Mutating an antibody Fv against cobyrinic acid A,C-diamide synthase

The target is cobyrinic acid A,C-diamide synthase from Enterobacteriaceae: MAIYAECGGLMYLGSTLEDSGGEIHQMANIIPGHSKMGKRLTRFGYCEAQAMQPTLLAVPGEIVRGHEFHYSDFIPETPAVMACRKVRDGRVLQEWAGGWQTGNTFASYLHVHFAQRPEMLQHWLAAARRVL

The starting Fv, numbered sequentially along each chain: VH: DVQLQESGPSLVKPSQTLSLTCSVTGDFDTEIPWSWIRKFPGNRLEYMGYVESDGSATYNPSLKSRISITRDTSKNQYYLDLNSVTTEDTATYYCANLVGYYWGQGTLVTVSA VL: DIVLTQSPATLSVTPGNSVSLSCRASQSVLNEIHWYQQKSHESPRLLIKFYPLRLSGIPSRFSGSGSGTDFTLSINSVETEDFGMYFCQQVFQNPYTFGGGTKLEIK

Computed backbone of the complex, before any changes:
């Protein structure tokens, strides 16, 4: 089964979630890591994610475009599979490691624009067919 | 392209405040976060902190009681204030963007009586 | 703070030979390691981010490997322009600490 999750889905698939009141909840523990709700937007706007290894959506070097909008932080326990950046007029404004993958499960804060490249959906479908 | 220039005093007395300015020129985005890093004698680098476009700053906890990093976006200037300096604050101070692509040439600040 | 230990402190090499520079973290930093080069009287220059990604314009003889706590910068067939200091930096958690550096010098 190939699973793609965004934003709240990443937090659900993580290990724990610390809510705004400081209380810690156990989560699905599929993507090892710990989420914490904050009081301000962590990241907002359009961004690019370059795959650093084979991923559900892209092969190494391919760029996935989307946007982020979230008030939480995710502290991962496994290496991110994408190099993410906010770019404007050819300038890198911010850069971070993001996107996490365990088996055929991929999760990130990135809201992916699937219309940009149809092959991204084909990568996902191919991964789903390989799972037995 | 993008140029960074640190400026400020080269000599500061103990217990005073070390104040430096980073002036940024060229074709850059004002939303870029800017950092201060220092290099001690003996080649040890220390990350001091950074300031975001909205003025929010994040500091190395070891410096939090005496450091201030601020910005003036209208002048494209970024400031470091380090209070209550000692001779152990003698270092070359660099400004750089948060992601580390652009660095100033560095300025040596000596703290001595 | 996460401590990065670089070894050796000094590495003497004949141009044309290959070298590996070690960076060990006191706790896992996943893949969030950057590598910088600093030549005498110059500012640091970012070579590699997240250990696998070489920046544009950096020669292919530079490569990074490792994960977790153990990281290596490899320089295949060292050229005379490569001599200088090399620093690793973890960008996993604040403060974004640096290693103590490795001096690469001509043998």
């Amino acid at each position: 089964m190939a699973i793609y999750a965004e934003c709240g889905g990443l937090m659900y698939l993580g290990s724990t979630l610390e809510d705004s009141g400081g209380e810690i909840h156990q989560m699905a523990n599929i993507i090892p890591g710990h989420s914490k709700m904050g009081k301000r937007l962590t990241r907002f706007g359009y961004c690019e994610a370059q795959a650093m290894q084979p991923t559900l959506l892209a092969v190494p070097g391919e760029i996935v475009r989307g946007h982020e909008f979230h008030y939480s932080d995710f502290i991962p326990e496994t290496p991110a599979v994408m190099a993410c950046r906010k770019v404007r007029d050819g300038r890198v404004l911010q850069e971070w490691a993001g996107g996490w993958q365990t088996g055929n499960t991929f999760a990130s804060y990135l809201h992916v624009h699937f219309a940009q490249r149809p092959e991204m959906l084909q990568h996902w479908l191919a991964a789903a067919r390989r799972v037995l | 392209d993008v140029q960074l220039q640190e400026s400020g005093p080269s000599l500061v007395k103990p217990s005073q405040t070390l104040s430096l300015t980073c002036s940024v020129t060229g074709d850059f985005d004002t939303e870029i976060p800017w950092s201060w890093i220092r290099k001690f004698p003996g080649n040890r680098l220390e990350y001091m902190g950074y300031v975001e476009s909205d003025g929010s700053a994040t500091y190395n906890p070891s410096l939090k009681s005496r450091i201030s990093i601020t910005r003036d976006t209208s002048k494209n200037q970024y400031y470091l204030d380090l209070n209550s300096v000692t001779t152990e604050d003698t270092a070359t101070y660099y400004c750089a963007n948060l992601v580390g692509y652009y660095w100033g040439q560095g300025t040596l600040v000596t703290v001595s009586a | 703070d996460i401590v990065l230990t670089q070894s050796p402190a000094t590495l003497s090499v004949t141009p044309g030979n290959s070298v590996s520079l070690s960076c060990r973290a006191s706790q896992s930093v996943l893949n969030e390691i950057h590598w910088y080069q600093q030549k005498s009287h110059e500012s640091p220059r970012l070579l590699i981010k997240f250990y696998p990604l070489r920046l544009s314009g950096i020669p292919s003889r530079f490569s990074g490997s490792g994960s977790g706590t153990d990281f290596t910068l490899s320089i295949n067939s060292v050229e005379t322009e490569d001599f200088g200091m090399y620093f690793c930096q973890q960008v996993f958690q604040n403060p974004y600490t640096f290693g103590g550096g490795t001096k690469l010098e001509i043998k």

Every structure here is predicted, and every verdict on binding is computed from those structures rather than measured.

Problem. Tighter or looser predicted binding after VH p.Val99Pro?

Solution. Looser. In the parent, our best design so far, Val99 of CDR-H3 rests against target Gln94 and Glu95. The candidate cannot be placed reliably on the target. Proline restricts the backbone and removes its amide hydrogen, which may distort the loop. We keep valine.

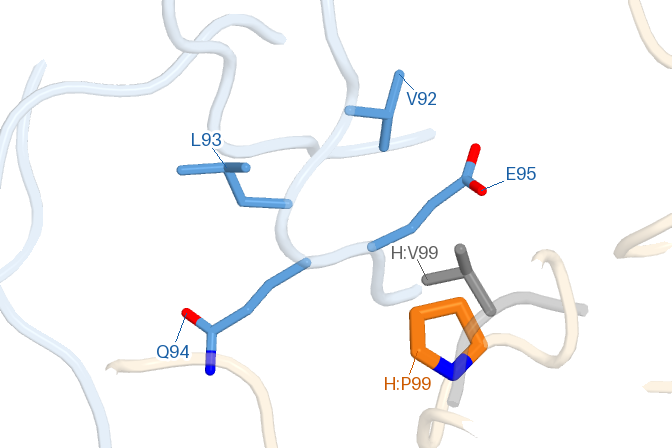
VH p.Val99Pro beside target Val92 to Glu95, with the old side chain gray, the new one orange and target residues blue. Throughout, dashed lines are the polar contacts of just the one model drawn; some don't hold up in repeat predictions, and the text doesn't count them.

Problem. Say whether VH p.Asp29Lys with VH p.Glu31Asp raises predicted binding.

Solution. It doesn't; it lowers it, so the parent stays. In CDR-H1, Asp29 forms a salt bridge with target Arg88, and Glu31 with Lys86 and Arg88. The new contacts are uncertain, but lysine probably repels this basic patch, and the shorter aspartate may not reach it.

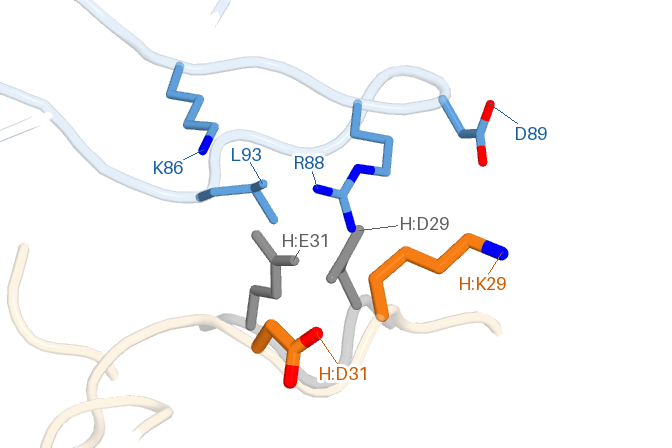
VH p.Asp29Lys and p.Glu31Asp, overlaid on the parent's pose near target Lys86, Arg88 and Leu93.

Problem. Do VH p.Ser56Asn and VL p.Leu30Phe make a better or a worse predicted binder?

Solution. A worse binder, and we drop both. VH Ser56 only grazes target Arg40, whereas VL Leu30 lies along target Pro76 to Pro79. A rigid ring may fit that stretch poorly, though without a dependable model we cannot blame either mutation alone.

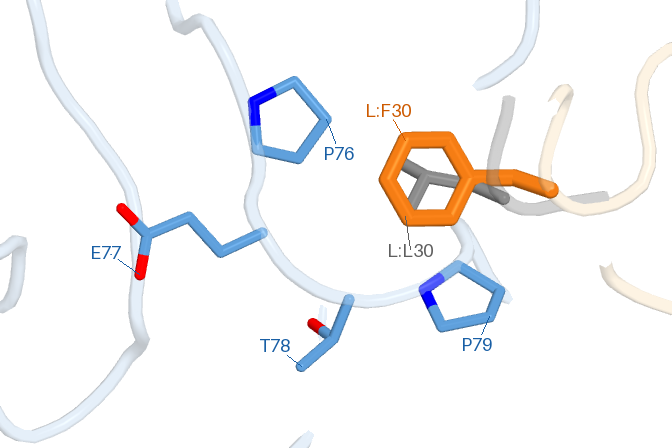
VL p.Leu30Phe beside target Pro76 to Pro79.

Problem. How does computed binding shift, if at all, with VH p.Asp27Ser and VL p.Leu30Tyr?

Solution. It shifts downward, and the parent stands. VH Asp27 holds target Arg91 through a salt bridge and a backbone hydrogen bond. No clear binding mode emerges for the candidate, but serine cannot supply that charge, and tyrosine may be too bulky in place of VL Leu30.

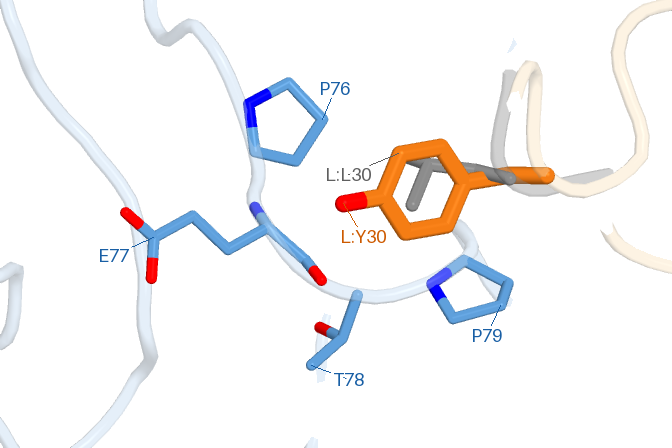
VL p.Leu30Tyr beside target Pro76 to Pro79.

Problem. Does VH p.Phe28Arg with VL p.Leu30Ile weaken or strengthen modelled binding?

Solution. It weakens it, so neither is kept. VH Phe28 just brushes target Arg91, and arginine there could bring like charges together. Isoleucine branches closer to the backbone than leucine and may sit differently along target Pro76 to Pro79. Both are guesses, as the candidate's placement is unresolved.

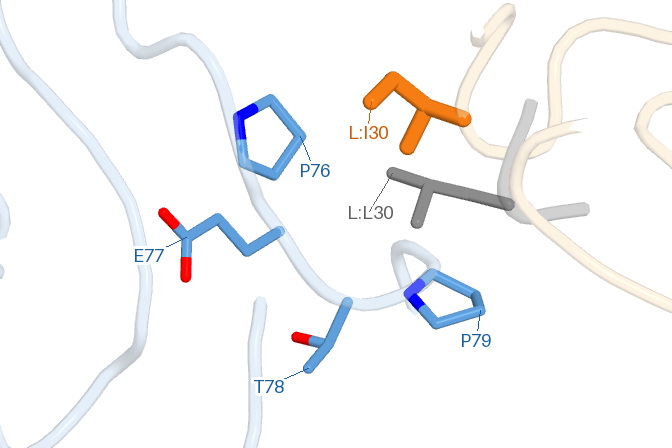
VL p.Leu30Ile beside target Pro76 to Pro79.

Problem. Tighter or looser predicted binding after VH p.Glu31Trp?

Solution. Looser, and glutamate stays. This time VH Glu31 changes alone. We cannot say where the tryptophan settles, but a large neutral ring cannot form salt bridges with target Lys86 and Arg88, which suggests that the acid matters.

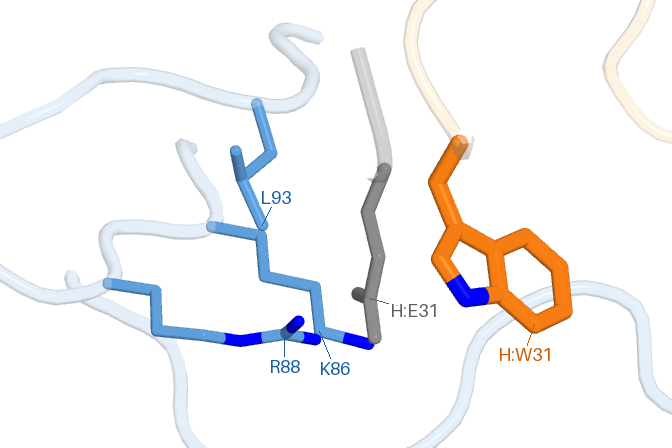
VH p.Glu31Trp near target Lys86, Arg88 and Leu93.

Problem. Say whether VL p.Leu30Ile with VL p.Asn31Ser raises expected binding.

Solution. It doesn't; it lowers it, and we keep the parent. Next to Leu30 in CDR-L1, Asn31 touches target Pro79 and hydrogen-bonds to the backbone of Ala80. The candidate's contacts are unclear; serine may be too short for that bond, or the isoleucine may be responsible.

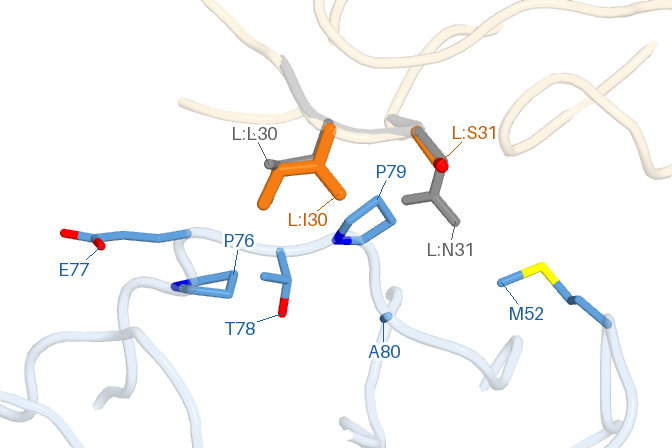
VL p.Leu30Ile and p.Asn31Ser, overlaid on the parent's pose near target Met52 and Pro76 to Ala80.

Problem. Would you expect VH p.Leu98Asn to give a better or a worse binder?

Solution. A better binder, by prediction, and it becomes the parent. Neither leucine nor asparagine at this CDR-H3 position touches the target consistently. Elsewhere, VL Pro52 gains contact with target Met52. An indirect effect on loop shape is possible, but the contacts do not really explain the gain.

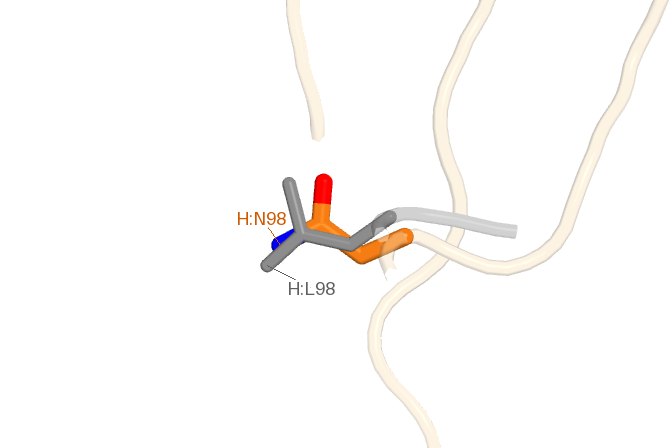
VH p.Leu98Asn, with no target residue close enough to draw.

Problem. Can you tell how predicted binding shifts, if at all, with VH p.Ile32Pro and VH p.Tyr101Arg?

Solution. It shifts far downward, and both are discarded. VH Ile32 meets target Leu93, while VH Tyr101 leans on target Val92 and hydrogen-bonds to Glu95. No trustworthy complex results. Proline may bend CDR-H1, and arginine, although it could pair with glutamate, probably cannot replace the ring's packing.

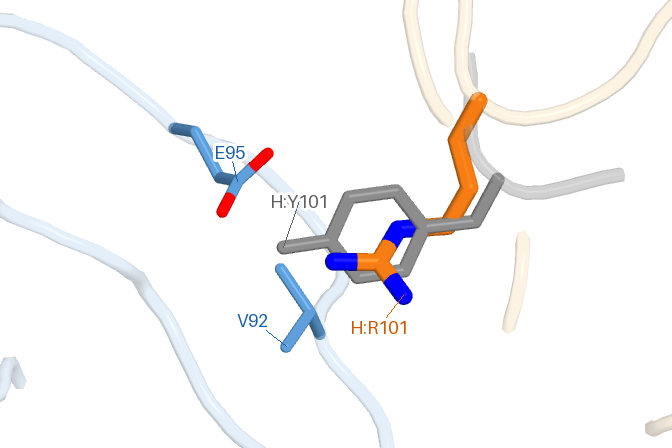
VH p.Tyr101Arg near target Val92 and Glu95.

Problem. Does VH p.Tyr101Lys with VL p.Leu30Tyr weaken or strengthen computed binding?

Solution. It weakens it greatly, so the parent remains. The candidate, whose position is uncertain, gives up both the ring against target Val92 and the leucine against Pro76, Thr78 and Pro79. Offering target Glu95 a positive charge apparently does not compensate.

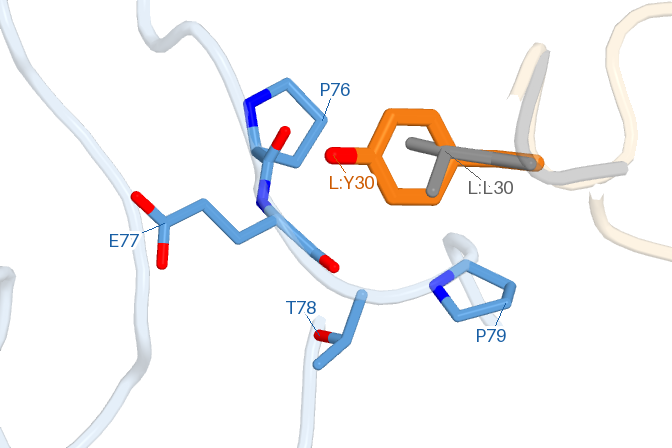
VL p.Leu30Tyr, overlaid on the parent's pose beside target Pro76 to Pro79.

Problem. Tighter or looser modelled binding after VH p.Ile32Val and VL p.Glu32Leu?

Solution. Much looser, and neither goes forward. Valine has one carbon fewer to offer target Leu93. VL Glu32 lies against target Ala97, where leucine might seem suitable, yet the candidate finds no convincing fit. The parent's contacts do not readily explain so large a loss.

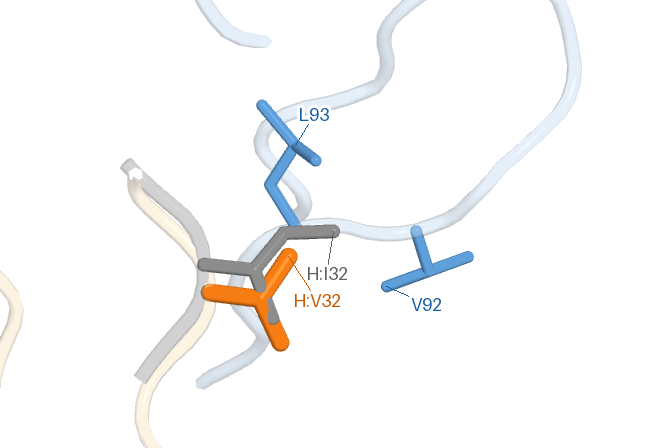
VH p.Ile32Val near target Val92 and Leu93.

Problem. Say whether VL p.Lys49His raises predicted binding.

Solution. It doesn't; it lowers it sharply, and lysine stays. This framework residue forms a salt bridge with target Glu95, despite lying near the like charge of Arg85. Histidine's contacts are unresolved, but it is shorter and mostly neutral, so losing the bridge probably outweighs any relief from repulsion.

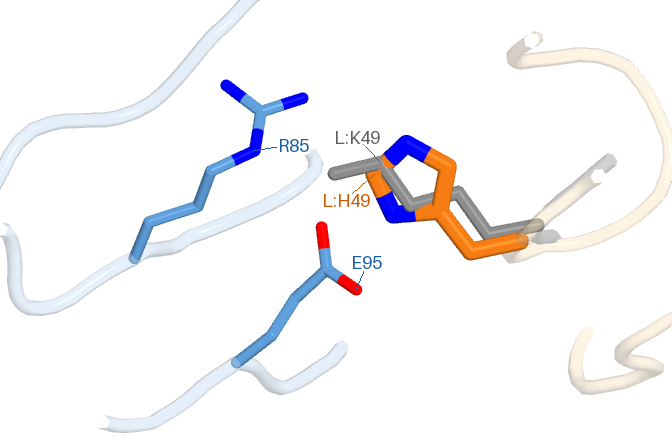
VL p.Lys49His near target Arg85 and Glu95.

Problem. Do VH p.Ser53Tyr and VH p.Val99Asn turn the parent into a better or a worse binder?

Solution. A better predicted binder, and our new parent. VH Ser53 has no stable partner, whereas tyrosine reaches target Phe44. VH Asn99 keeps valine's contacts with target Gln94 and Glu95 and adds a hydrogen bond to the Glu95 backbone, as an amide beside an exposed strand can. Either mutation, or both, may supply the gain.

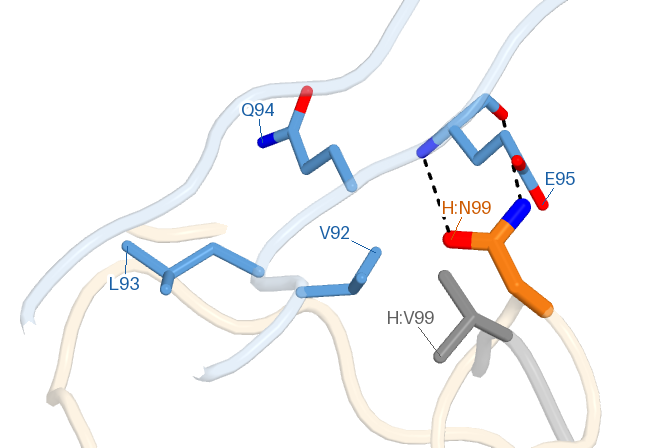
VH p.Val99Asn beside target Val92 to Glu95.

Problem. How does expected binding shift, if at all, with VH p.Tyr53Leu and VH p.Asn99His?

Solution. It shifts steeply downward, so we retain tyrosine and asparagine. The candidate has no reliable placement. Leucine may lose the contact with target Phe44, and the bulkier histidine may miss the hydrogen bond to the Glu95 backbone.

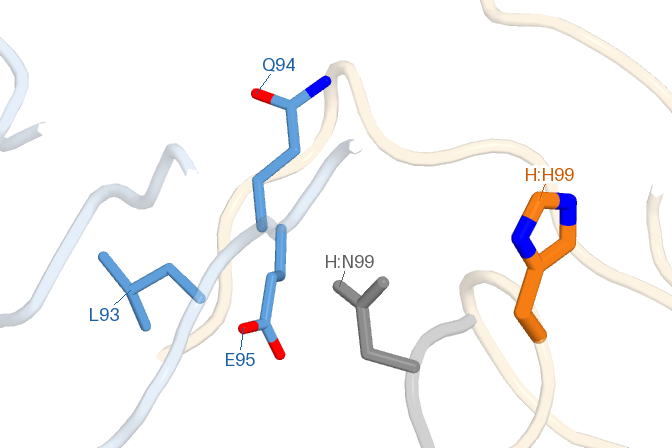
VH p.Asn99His beside target Leu93, Gln94 and Glu95.

Problem. Does VH p.Pro33His with VL p.Pro52Val weaken or strengthen predicted binding?

Solution. It strengthens it, and both are kept. VL Val52 settles against target Met52, which the parent's proline only skims. VH His33 merely brushes target Leu93 and Gln94, whereas proline sits against Gln94. VH Tyr53 also loses target Phe44, and VL Asn31 its hydrogen bond to target Ala80. Better hydrophobic packing or freer loops may outweigh these losses, but the contacts do not settle it.

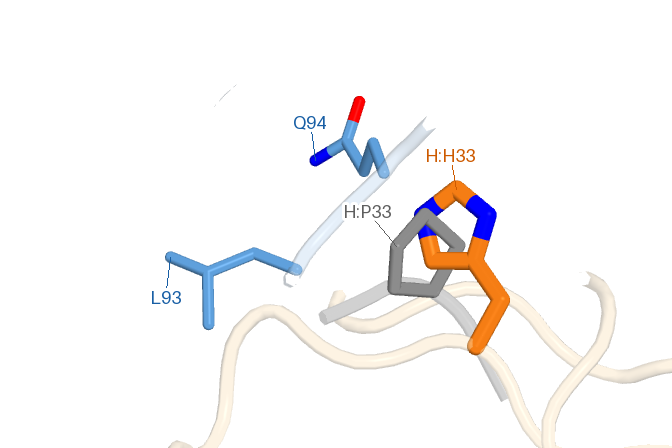
VH p.Pro33His near target Leu93 and Gln94.

The best design carries VH p.Pro33His, p.Ser53Tyr, p.Leu98Asn and p.Val99Asn, with VL p.Pro52Val: VH: DVQLQESGPSLVKPSQTLSLTCSVTGDFDTEIHWSWIRKFPGNRLEYMGYVEYDGSATYNPSLKSRISITRDTSKNQYYLDLNSVTTEDTATYYCANNNGYYWGQGTLVTVSA VL: DIVLTQSPATLSVTPGNSVSLSCRASQSVLNEIHWYQQKSHESPRLLIKFYVLRLSGIPSRFSGSGSGTDFTLSINSVETEDFGMYFCQQVFQNPYTFGGGTKLEIK

It is predicted to bind far better than the start, with moderate confidence in the modelled interface.

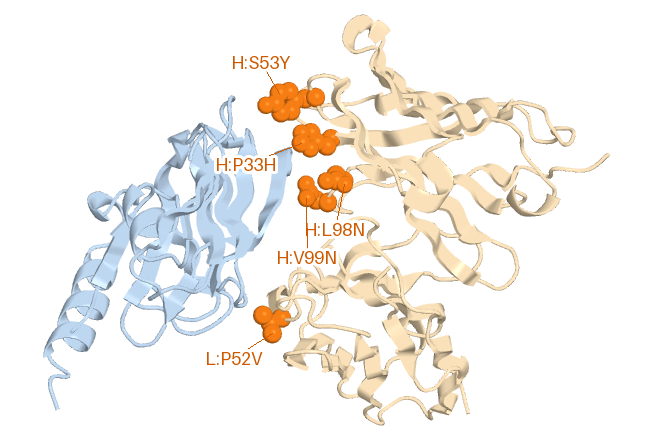
The final complex, with the target pale blue, the binder pale orange and side chains that differ from the start as orange spheres.

What, then, does this target want? The predictions favor acids facing its basic residues: VH Asp27 at target Arg91, VH Asp29 and Glu31 at the target's Lys86 and Arg88 patch, and VH Glu52 and Asp54 at target Arg40. Target Glu95 takes a salt bridge from VL Lys49, a hydrogen bond from VH Tyr101 and, on its backbone, another from the small amide of VH Asn99.

They also favor well-fitted nonpolar surfaces: VH Ile32 on target Leu93, the VH Tyr101 ring on target Val92, VL Leu30 along target Pro76 to Pro79, and VL Phe50 to Leu53 around target Met52. Asparagine at VH 98 helps without steady contact, so positions beside the interface deserve attention too.

Single mutations argue against proline at VH 99, tryptophan at VH 31 and histidine at VL 49. Less directly, because the evidence comes from paired mutations, the predictions disfavor removing the other CDR-H1 acids, putting a basic residue at VH 101, and replacing VH Ile32 or VL Leu30, even with close relatives.